The target is a DUF2996 domain-containing protein: MSETPETAAKRPVKEKAPALEDLPFAEFVGQHFVPKLGTALQEAGATDAVVELQDLAVQGRWGSYRFAVYFAKPELNAQKAFACGPRDRTLGTLEPFLIDERKITLDLLVFGVVQRLNAQKWLTIN

The starting binder is a nanobody, numbered sequentially along its chain: QVQLQESGGGLVQPGGSLRLSCAASGRISSNHVDSWFRQAPGKEREFVAVANLNVGSVFYADSVQGRFTVSRDDAKNTVYLQMNSLKPEDTAVYYCAIRDFPRDRLPILYWGQGTQVTVSS

Backbone model:
Amino acid sequence: MSETPETAAKRPVKEKAPALEDLPFAEFVGQHFVPKLGTALQEAGATDAVVELQDLAVQGRWGSYRFAVYFAKPELNAQKAFACGPRDRTLGTLEPFLIDERKITLDLLVFGVVQRLNAQKWLTIN
Amino acid sequence: QVQLQESGGGLVQPGGSLRLSCAASGRISSNHVDSWFRQAPGKEREFVAVANLNVGSVFYADSVQGRFTVSRDDAKNTVYLQMNSLKPEDTAVYYCAIRDFPRDRLPILYWGQGTQVTVSS
């Protein structure tokens, strides 16, 4: 009368397509984060924005401004710091970036940078 | 061309202290960020500290927070890493780096040759 537990309790683990965030760090950052951040900055009014990965820092400049995101390790969940400032001098205060986030996604990284720059009113055209 | 020379590495017992020095030669603008990195055998290089000492701001890796301190002696053009309460997991080659911020181009990154720190009984 009893069946094996296979009938009701077992289901195959659904296979997911690999997320972009599963790529090696340099590939994810260079092929996805940097370009998407550049586009987001341009859409926010920084039409001359240039963004690059240099070692463990994602750095950008536009107009009279620049910023950097420093990763402690070549891992998306690594400890990160953010700074921004005028283009013609060193960046300002280094602040923790995306702390206490359990999962770092492409959209969170891009939104986090744009939000920090908007909070400083550096992307405001007005 | 900028050259960075680390010194002060060596063998120390757990709980001990070392002070690393990074002396810079060549022309570096006043607009730069000083950094310390480390790389243990078989591991990726990781930052230890990123410092914008012009504004008194230093960001430390969580693994060293409260134990390591970055400082600078401007007269000697030298940056220090004071390492206290050393643990075996701090064993690594330590590198200093300077990211220089020229006005009209992207930052230029300079690296030292590294100095070995070994924390062992």

All structures and binding outcomes here are computed predictions, not experimental measurements.

## Trial 1: Position 57

Does Ser57→Tyr in the binder's CDR2 cost any binding? Yes, predicted binding falls sharply. Ser57 rests against target Thr93 and hydrogen-bonds to the Leu94 backbone, whereas the variant cannot be placed reliably. A tyrosine ring is probably too large for so close an approach. The starting sequence remains the working design.

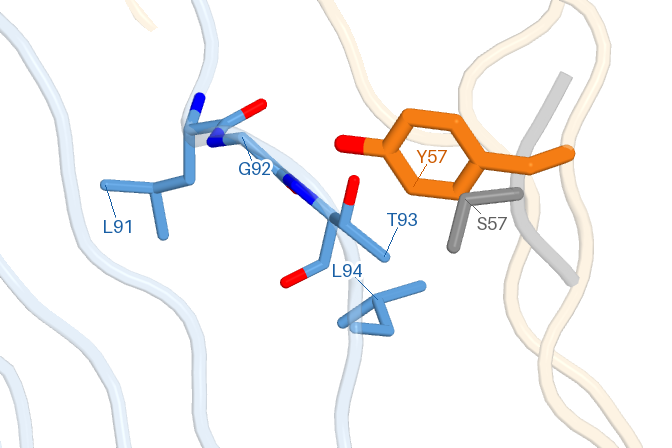
Ser57→Tyr is overlaid on the earlier pose near target Thr93 and Leu94, with the old side chain gray, the new one orange and target residues blue. Each close-up shows one of several predicted models, with close polar atoms joined by dashes; a bond that most other predictions lack is treated as absent in the text.

## Trial 2: Positions 50, 59 and 101

Do Val50→Ile and Phe59→Arg in CDR2, with Phe101→His in CDR3, improve complementarity? No, modelled binding is far worse, and all three are dropped. Binder Val50 touches target Tyr70 and Leu94, Phe59 covers Gln79 through Ala81, Leu94 and Pro96, and Phe101 meets Arg66 and Leu91. No dependable pose emerges for the variant. Replacing two hydrophobic rings with polar groups may undermine this packing, but the effects cannot be separated.

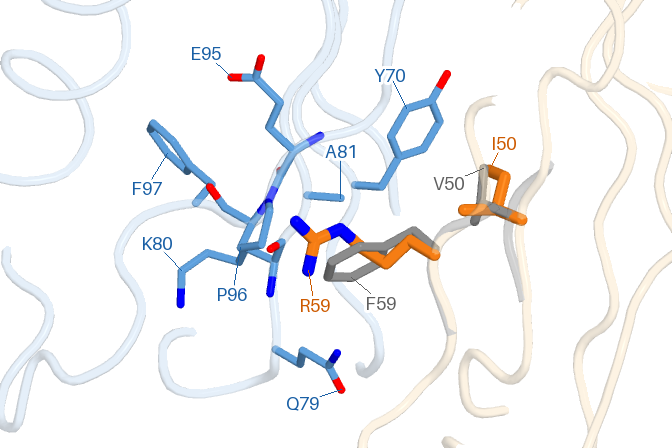
Phe59→Arg and Val50→Ile are overlaid on the earlier pose near target Tyr70, Gln79 and Pro96.

## Trial 3: Position 31

Is binding enhanced by Asn31→Ser in CDR1? No, the prediction is essentially unaltered, so Asn31 stays. Asparagine hydrogen-bonds to the backbone of target Asp88, while serine bonds to that of Arg89 and Thr90. One polar attachment to this loop seems as useful as the other.

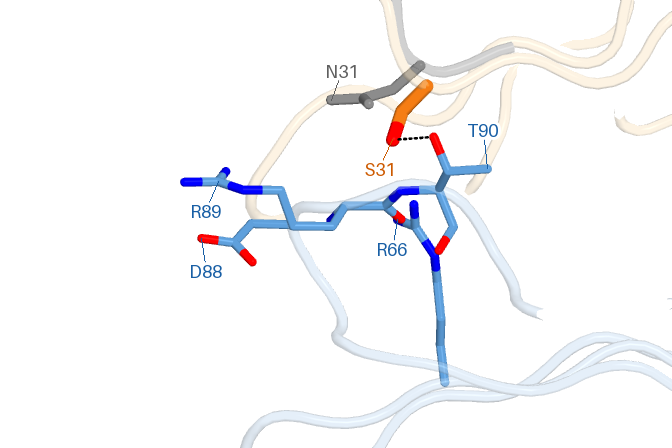
Asn31→Ser is shown beside target Asp88, Arg89 and Thr90.

## Trial 4: Positions 31, 52 and 102

Do Asn31→Thr, Asn52→Leu and Pro102→Glu, one in each CDR, make the nanobody bind better? No, it is predicted to bind much worse, and the set is discarded. Asn31 lies against target Arg89 and Thr90, Asn52 hydrogen-bonds to the Leu91 backbone, and Pro102 only grazes Arg66. Leucine's side chain cannot supply that bond, a possible cause, though the variant has no trustworthy pose to inspect.

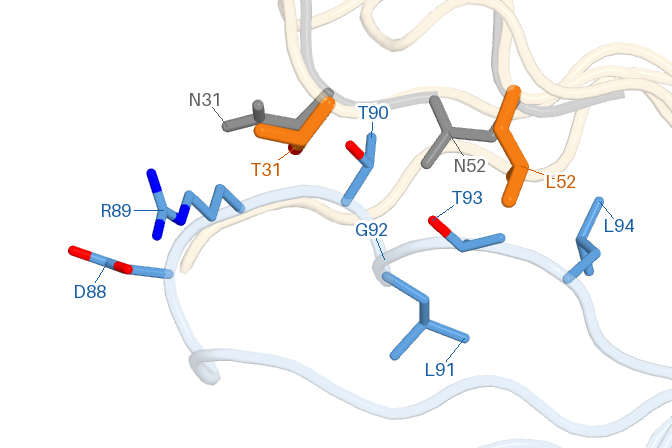
Asn52→Leu and Asn31→Thr are overlaid on the earlier pose along target Asp88 through Leu94.

## Trial 5: Position 99

Does Arg99→Leu in CDR3 cost any binding? Yes, the computed loss is large, so Arg99 stays. Arginine hydrogen-bonds to Gln54 and Gln59 on the target's strands, and the leucine variant finds no convincing placement. These glutamines apparently need a long, polar partner.

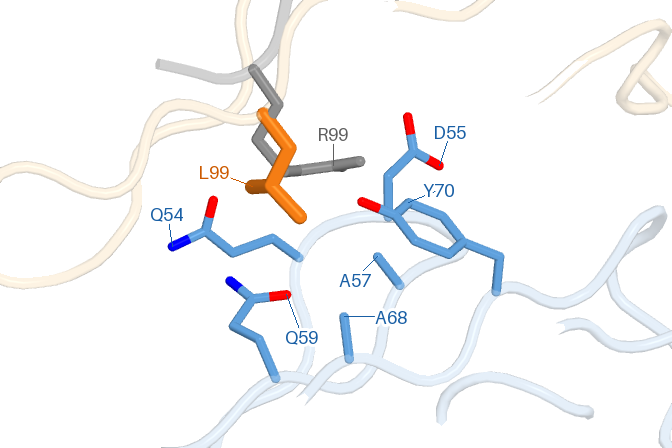
Arg99→Leu is shown near target Gln54, Asp55 and Gln59.

## Trial 6: Positions 103 and 107

Do Arg103→Glu and Pro107→Gly in CDR3 improve complementarity? Yes, predicted binding improves greatly, and both enter the working design. Glu103 keeps arginine's contact with target Asp88 and adds a hydrogen bond from its own backbone to Arg87. At binder position 107, the backbone bond moves from target Gln54 to Gln59. Binder Leu106 gains packing against Gln59 and Gly60, as does Trp111 against Asp55.

Glycine may let the loop settle closer, and glutamate may suit the nearby target arginines, but neither is tested alone.

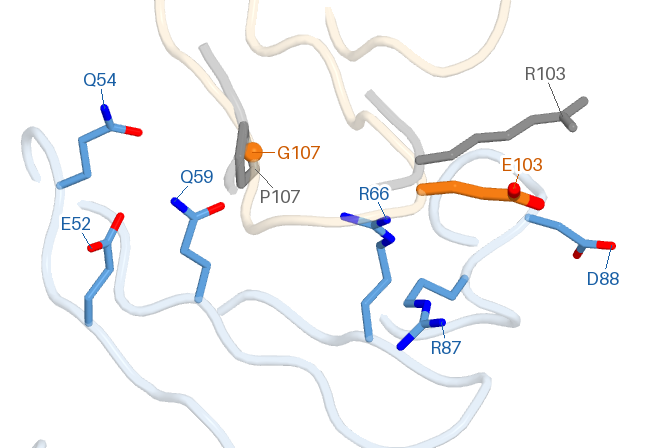
Pro107→Gly and Arg103→Glu are shown with target Gln54, Gln59, Arg87 and Asp88.

## Trial 7: Positions 52, 102 and 103

Is binding enhanced by Asn52→Tyr, Pro102→Phe and Glu103→Asp? No, modelled binding is greatly diminished, and none is kept. Asn52 hydrogen-bonds to the target backbone at Leu91 and Gly92, while the backbones of Pro102 and Glu103 bond to Arg66 and Arg87. The variant's placement is uncertain, but two new rings could crowd these close contacts.

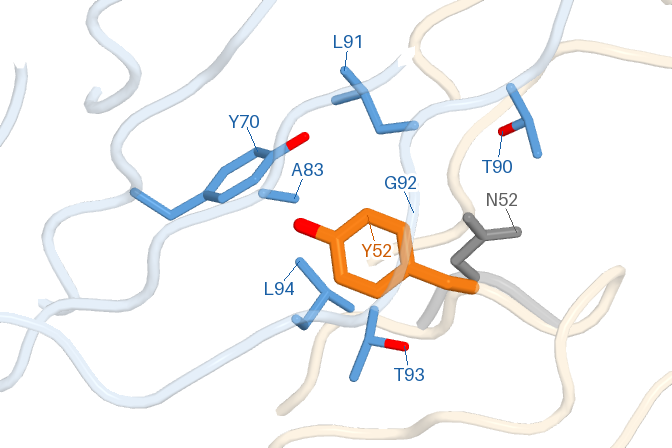
Asn52→Tyr is overlaid on the earlier pose near target Thr90, Leu91 and Gly92.

## Trial 8: Positions 103 and 107

Do Glu103→Ser and Gly107→Pro make the nanobody bind better? No, it is predicted to bind far worse, so both are rejected. Ser103 retains the backbone bond to target Arg87 but loses Asp88. Proline returns its backbone bond to target Gln54, and the packing that binder Leu106 and Trp111 gain in trial 6 disappears. This reversal suggests that glycine permits that packing, although position 103 also changes.

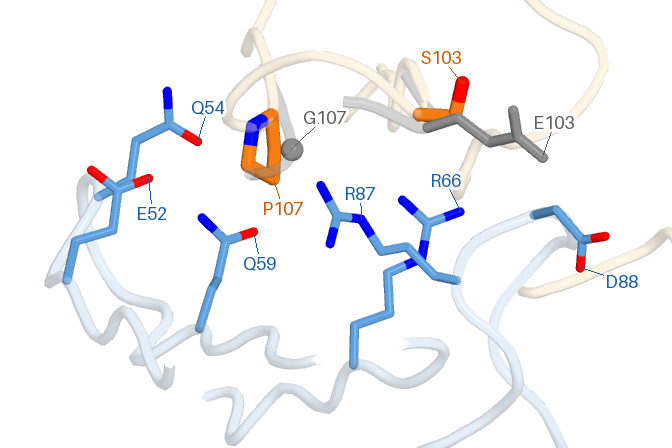
Glu103→Ser and Gly107→Pro are shown with target Gln54, Gln59, Arg87 and Asp88.

## Trial 9: Position 31

Does Asn31→His cost any binding? No, predicted binding holds, though without a gain Asn31 stays. Both residues lie against target Arg89 and Thr90 and form a hydrogen bond with Thr90. Binder Glu103 loses its packing against Asp88, which suggests that contact matters little.

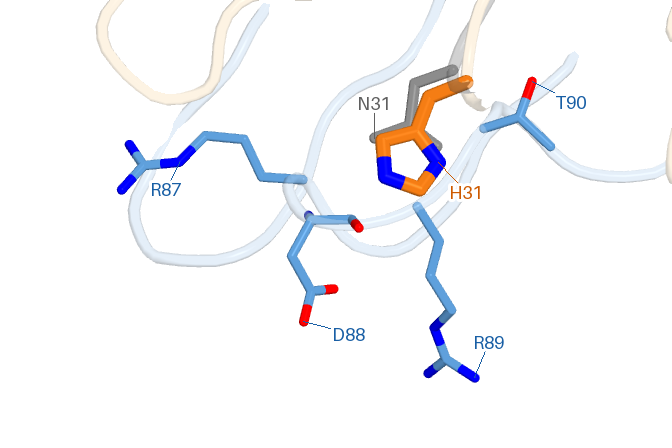
Asn31→His is shown beside target Arg87 through Thr90.

## Trial 10: Positions 31, 32 and 109

Do Asn31→Thr and His32→Tyr in CDR1, with Leu109→Gln in CDR3, improve complementarity? Yes, computed binding improves, and all three are carried forward. Thr31 still touches target Arg89 and Thr90 but lacks asparagine's hydrogen bond, and Tyr32, like histidine, only brushes Thr90. Gln109 preserves leucine's contact with target Asp55 and adds a backbone bond to Gln54. Binder Gly107 and Trp111 gain hydrogen bonds to Gln54 and Asp55, respectively. This richer polar network may explain the gain, though no substitution is isolated.

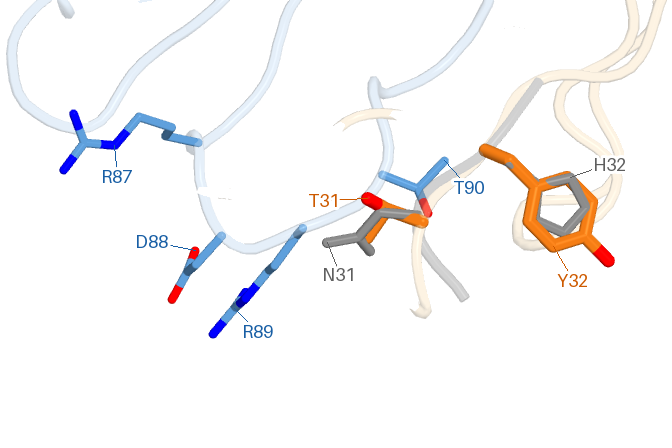
Asn31→Thr and His32→Tyr are shown beside target Arg87 through Thr90.

## Trial 11: Position 59

Is binding enhanced by Phe59→Trp? Yes, predicted binding is enhanced, and Trp59 joins the working design. Both rings cover target Gln79, Lys80 and Ala81, but tryptophan exchanges Glu95 and Pro96 for Tyr70, Ala72 and Leu94. The broader ring probably fills this largely hydrophobic patch better, outweighing losses that include the salt bridge from binder Glu46 to target Lys73.

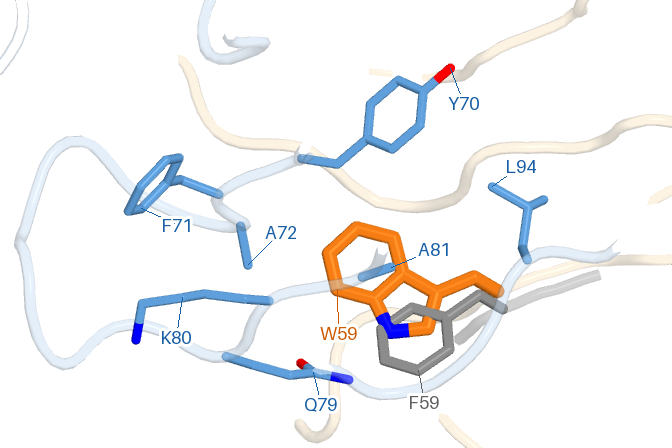
Phe59→Trp is shown among target Tyr70, Ala72, Gln79, Ala81 and Leu94.

## Trial 12: Position 104

Does Asp104→Ala in CDR3 make the nanobody bind better? No, modelled binding stays about the same, and Asp104 remains. Aspartate scarcely reaches target Arg61, and alanine only skims Arg61, Arg66 and Arg87. The negative charge seems to contribute little despite the arginines nearby.

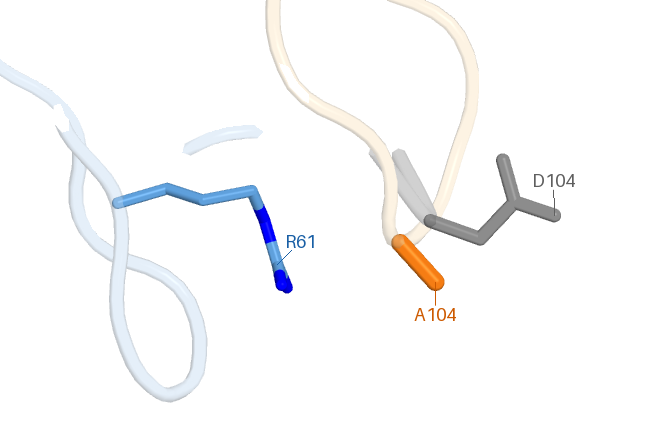
Asp104→Ala is shown near target Arg61.

## Trial 13: Position 106

Does Leu106→Glu in CDR3 cost any binding? Yes, predicted binding drops steeply, so Leu106 stays. Leucine lies across the target's Val50, Glu52, Gln59, Gly60 and Arg61. Glutamate keeps only Arg61, forming a salt bridge. Despite some new contacts elsewhere, binder Arg99 loses a hydrogen bond to Gln54, and Pro102 and Arg105 lose theirs to Arg66. One charge pair apparently cannot replace broad packing on these strands.

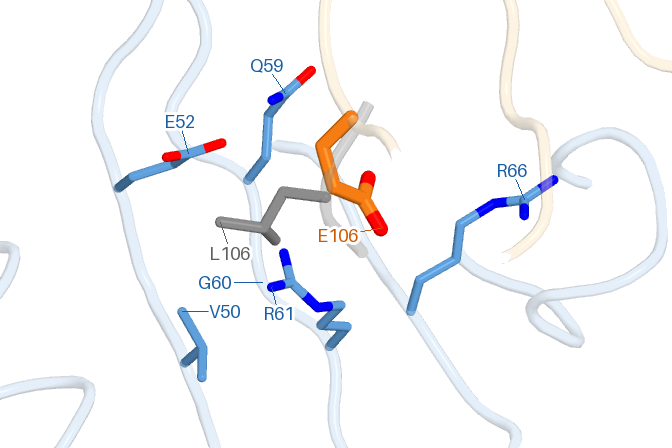
Leu106→Glu is shown against target Val50, Glu52, Gln59 and Arg61.

## Trial 14: Positions 52 and 107

Do Asn52→Leu and Gly107→Arg improve complementarity? No, computed binding is much worse, and neither is adopted. Asn52 bonds to the backbone of target Leu91 and Gly92, and Gly107's backbone bonds to Gln59. The variant yields no reliable complex, so lost polarity at 52, added bulk at 107 or both could be responsible.

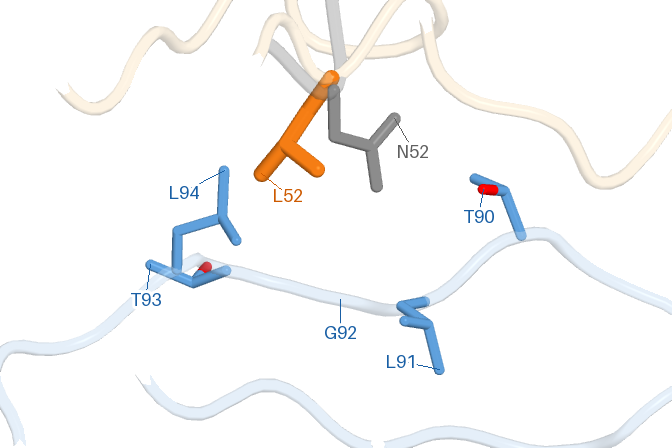
Asn52→Leu is overlaid on the earlier pose along target Thr90 through Leu94.

## Trial 15: Positions 103 and 107

Is binding enhanced by Glu103→Asp and Gly107→Thr? No, predicted binding is diminished, and the working design stands. Glu103 touches the target only lightly, and Asp103 makes no lasting contact. Thr107 still hydrogen-bonds to target Gln59, but bonds from binder Arg99 to Gln54 and from Pro102 and Arg105 to Arg66 vanish. A branched residue at 107 may shift the loop, though aspartate could contribute.

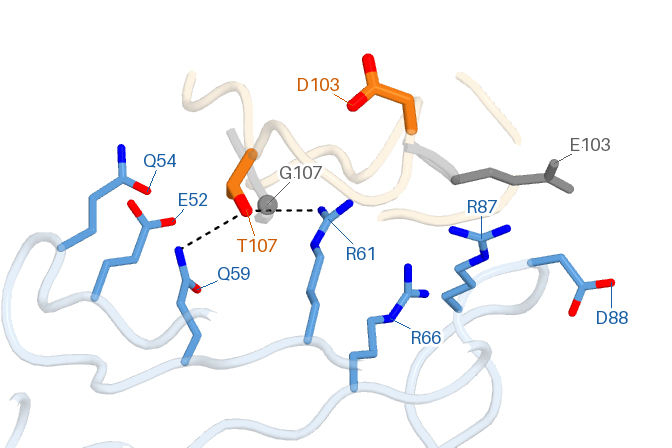
Gly107→Thr and Glu103→Asp are shown with target Gln54, Gln59, Arg66 and Arg87.

## Trial 16: Positions 31 and 104

Do Thr31→Asn and Asp104→Gln make the nanobody bind better? No, expected binding is about the same, so neither is kept. Position 31 trades target Arg89 for Thr90, and the previously peripheral position 104 gains backbone hydrogen bonds to Arg61 and Asp88. The contacts do not explain why these bonds bring no benefit.

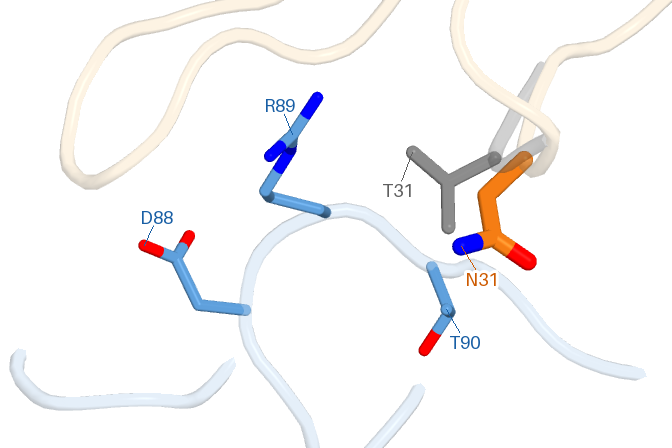
Thr31→Asn is shown beside target Asp88, Arg89 and Thr90.

## What the target favors

The best design comes from trial 11 and is predicted to bind far better than the start. It carries Asn31→Thr, His32→Tyr, Phe59→Trp, Arg103→Glu, Pro107→Gly and Leu109→Gln.

Its sequence is: QVQLQESGGGLVQPGGSLRLSCAASGRISSTYVDSWFRQAPGKEREFVAVANLNVGSVWYADSVQGRFTVSRDDAKNTVYLQMNSLKPEDTAVYYCAIRDFPEDRLGIQYWGQGTQVTVSS

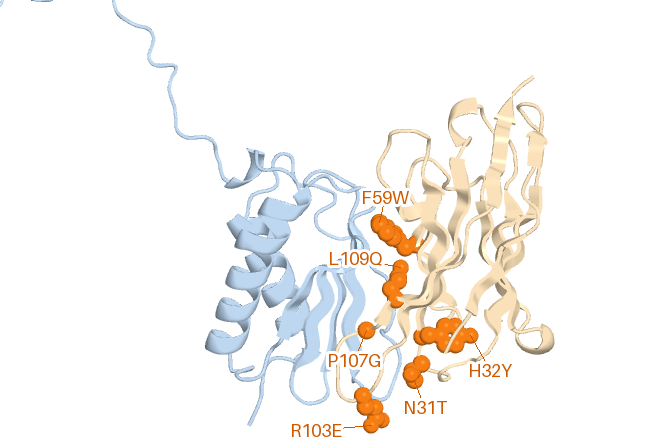
The final complex shows the target in pale blue and the binder in pale orange, with substituted side chains as orange spheres.

The predictions favor two hydrophobic anchors on the binder: tryptophan at 59 against target Tyr70 and Leu94, and leucine at 106 across the target's strands. They also favor a small polar residue at 57 and a long hydrogen-bond donor, arginine, at 99. Asn52, Glu103, Gly107 and Gln109 are supported only by combined substitutions. Framework residues Phe47, Tyr60 and Asp62 contact target Ala72 or Gln79 but are never varied, while binder positions 31 and 104 tolerate several side chains.

The predictions argue against bulk beside the target's Leu91 to Leu94 loop, replacing glycine at binder position 107, removing Arg99's polar tip, and trading broad hydrophobic packing for a single salt bridge.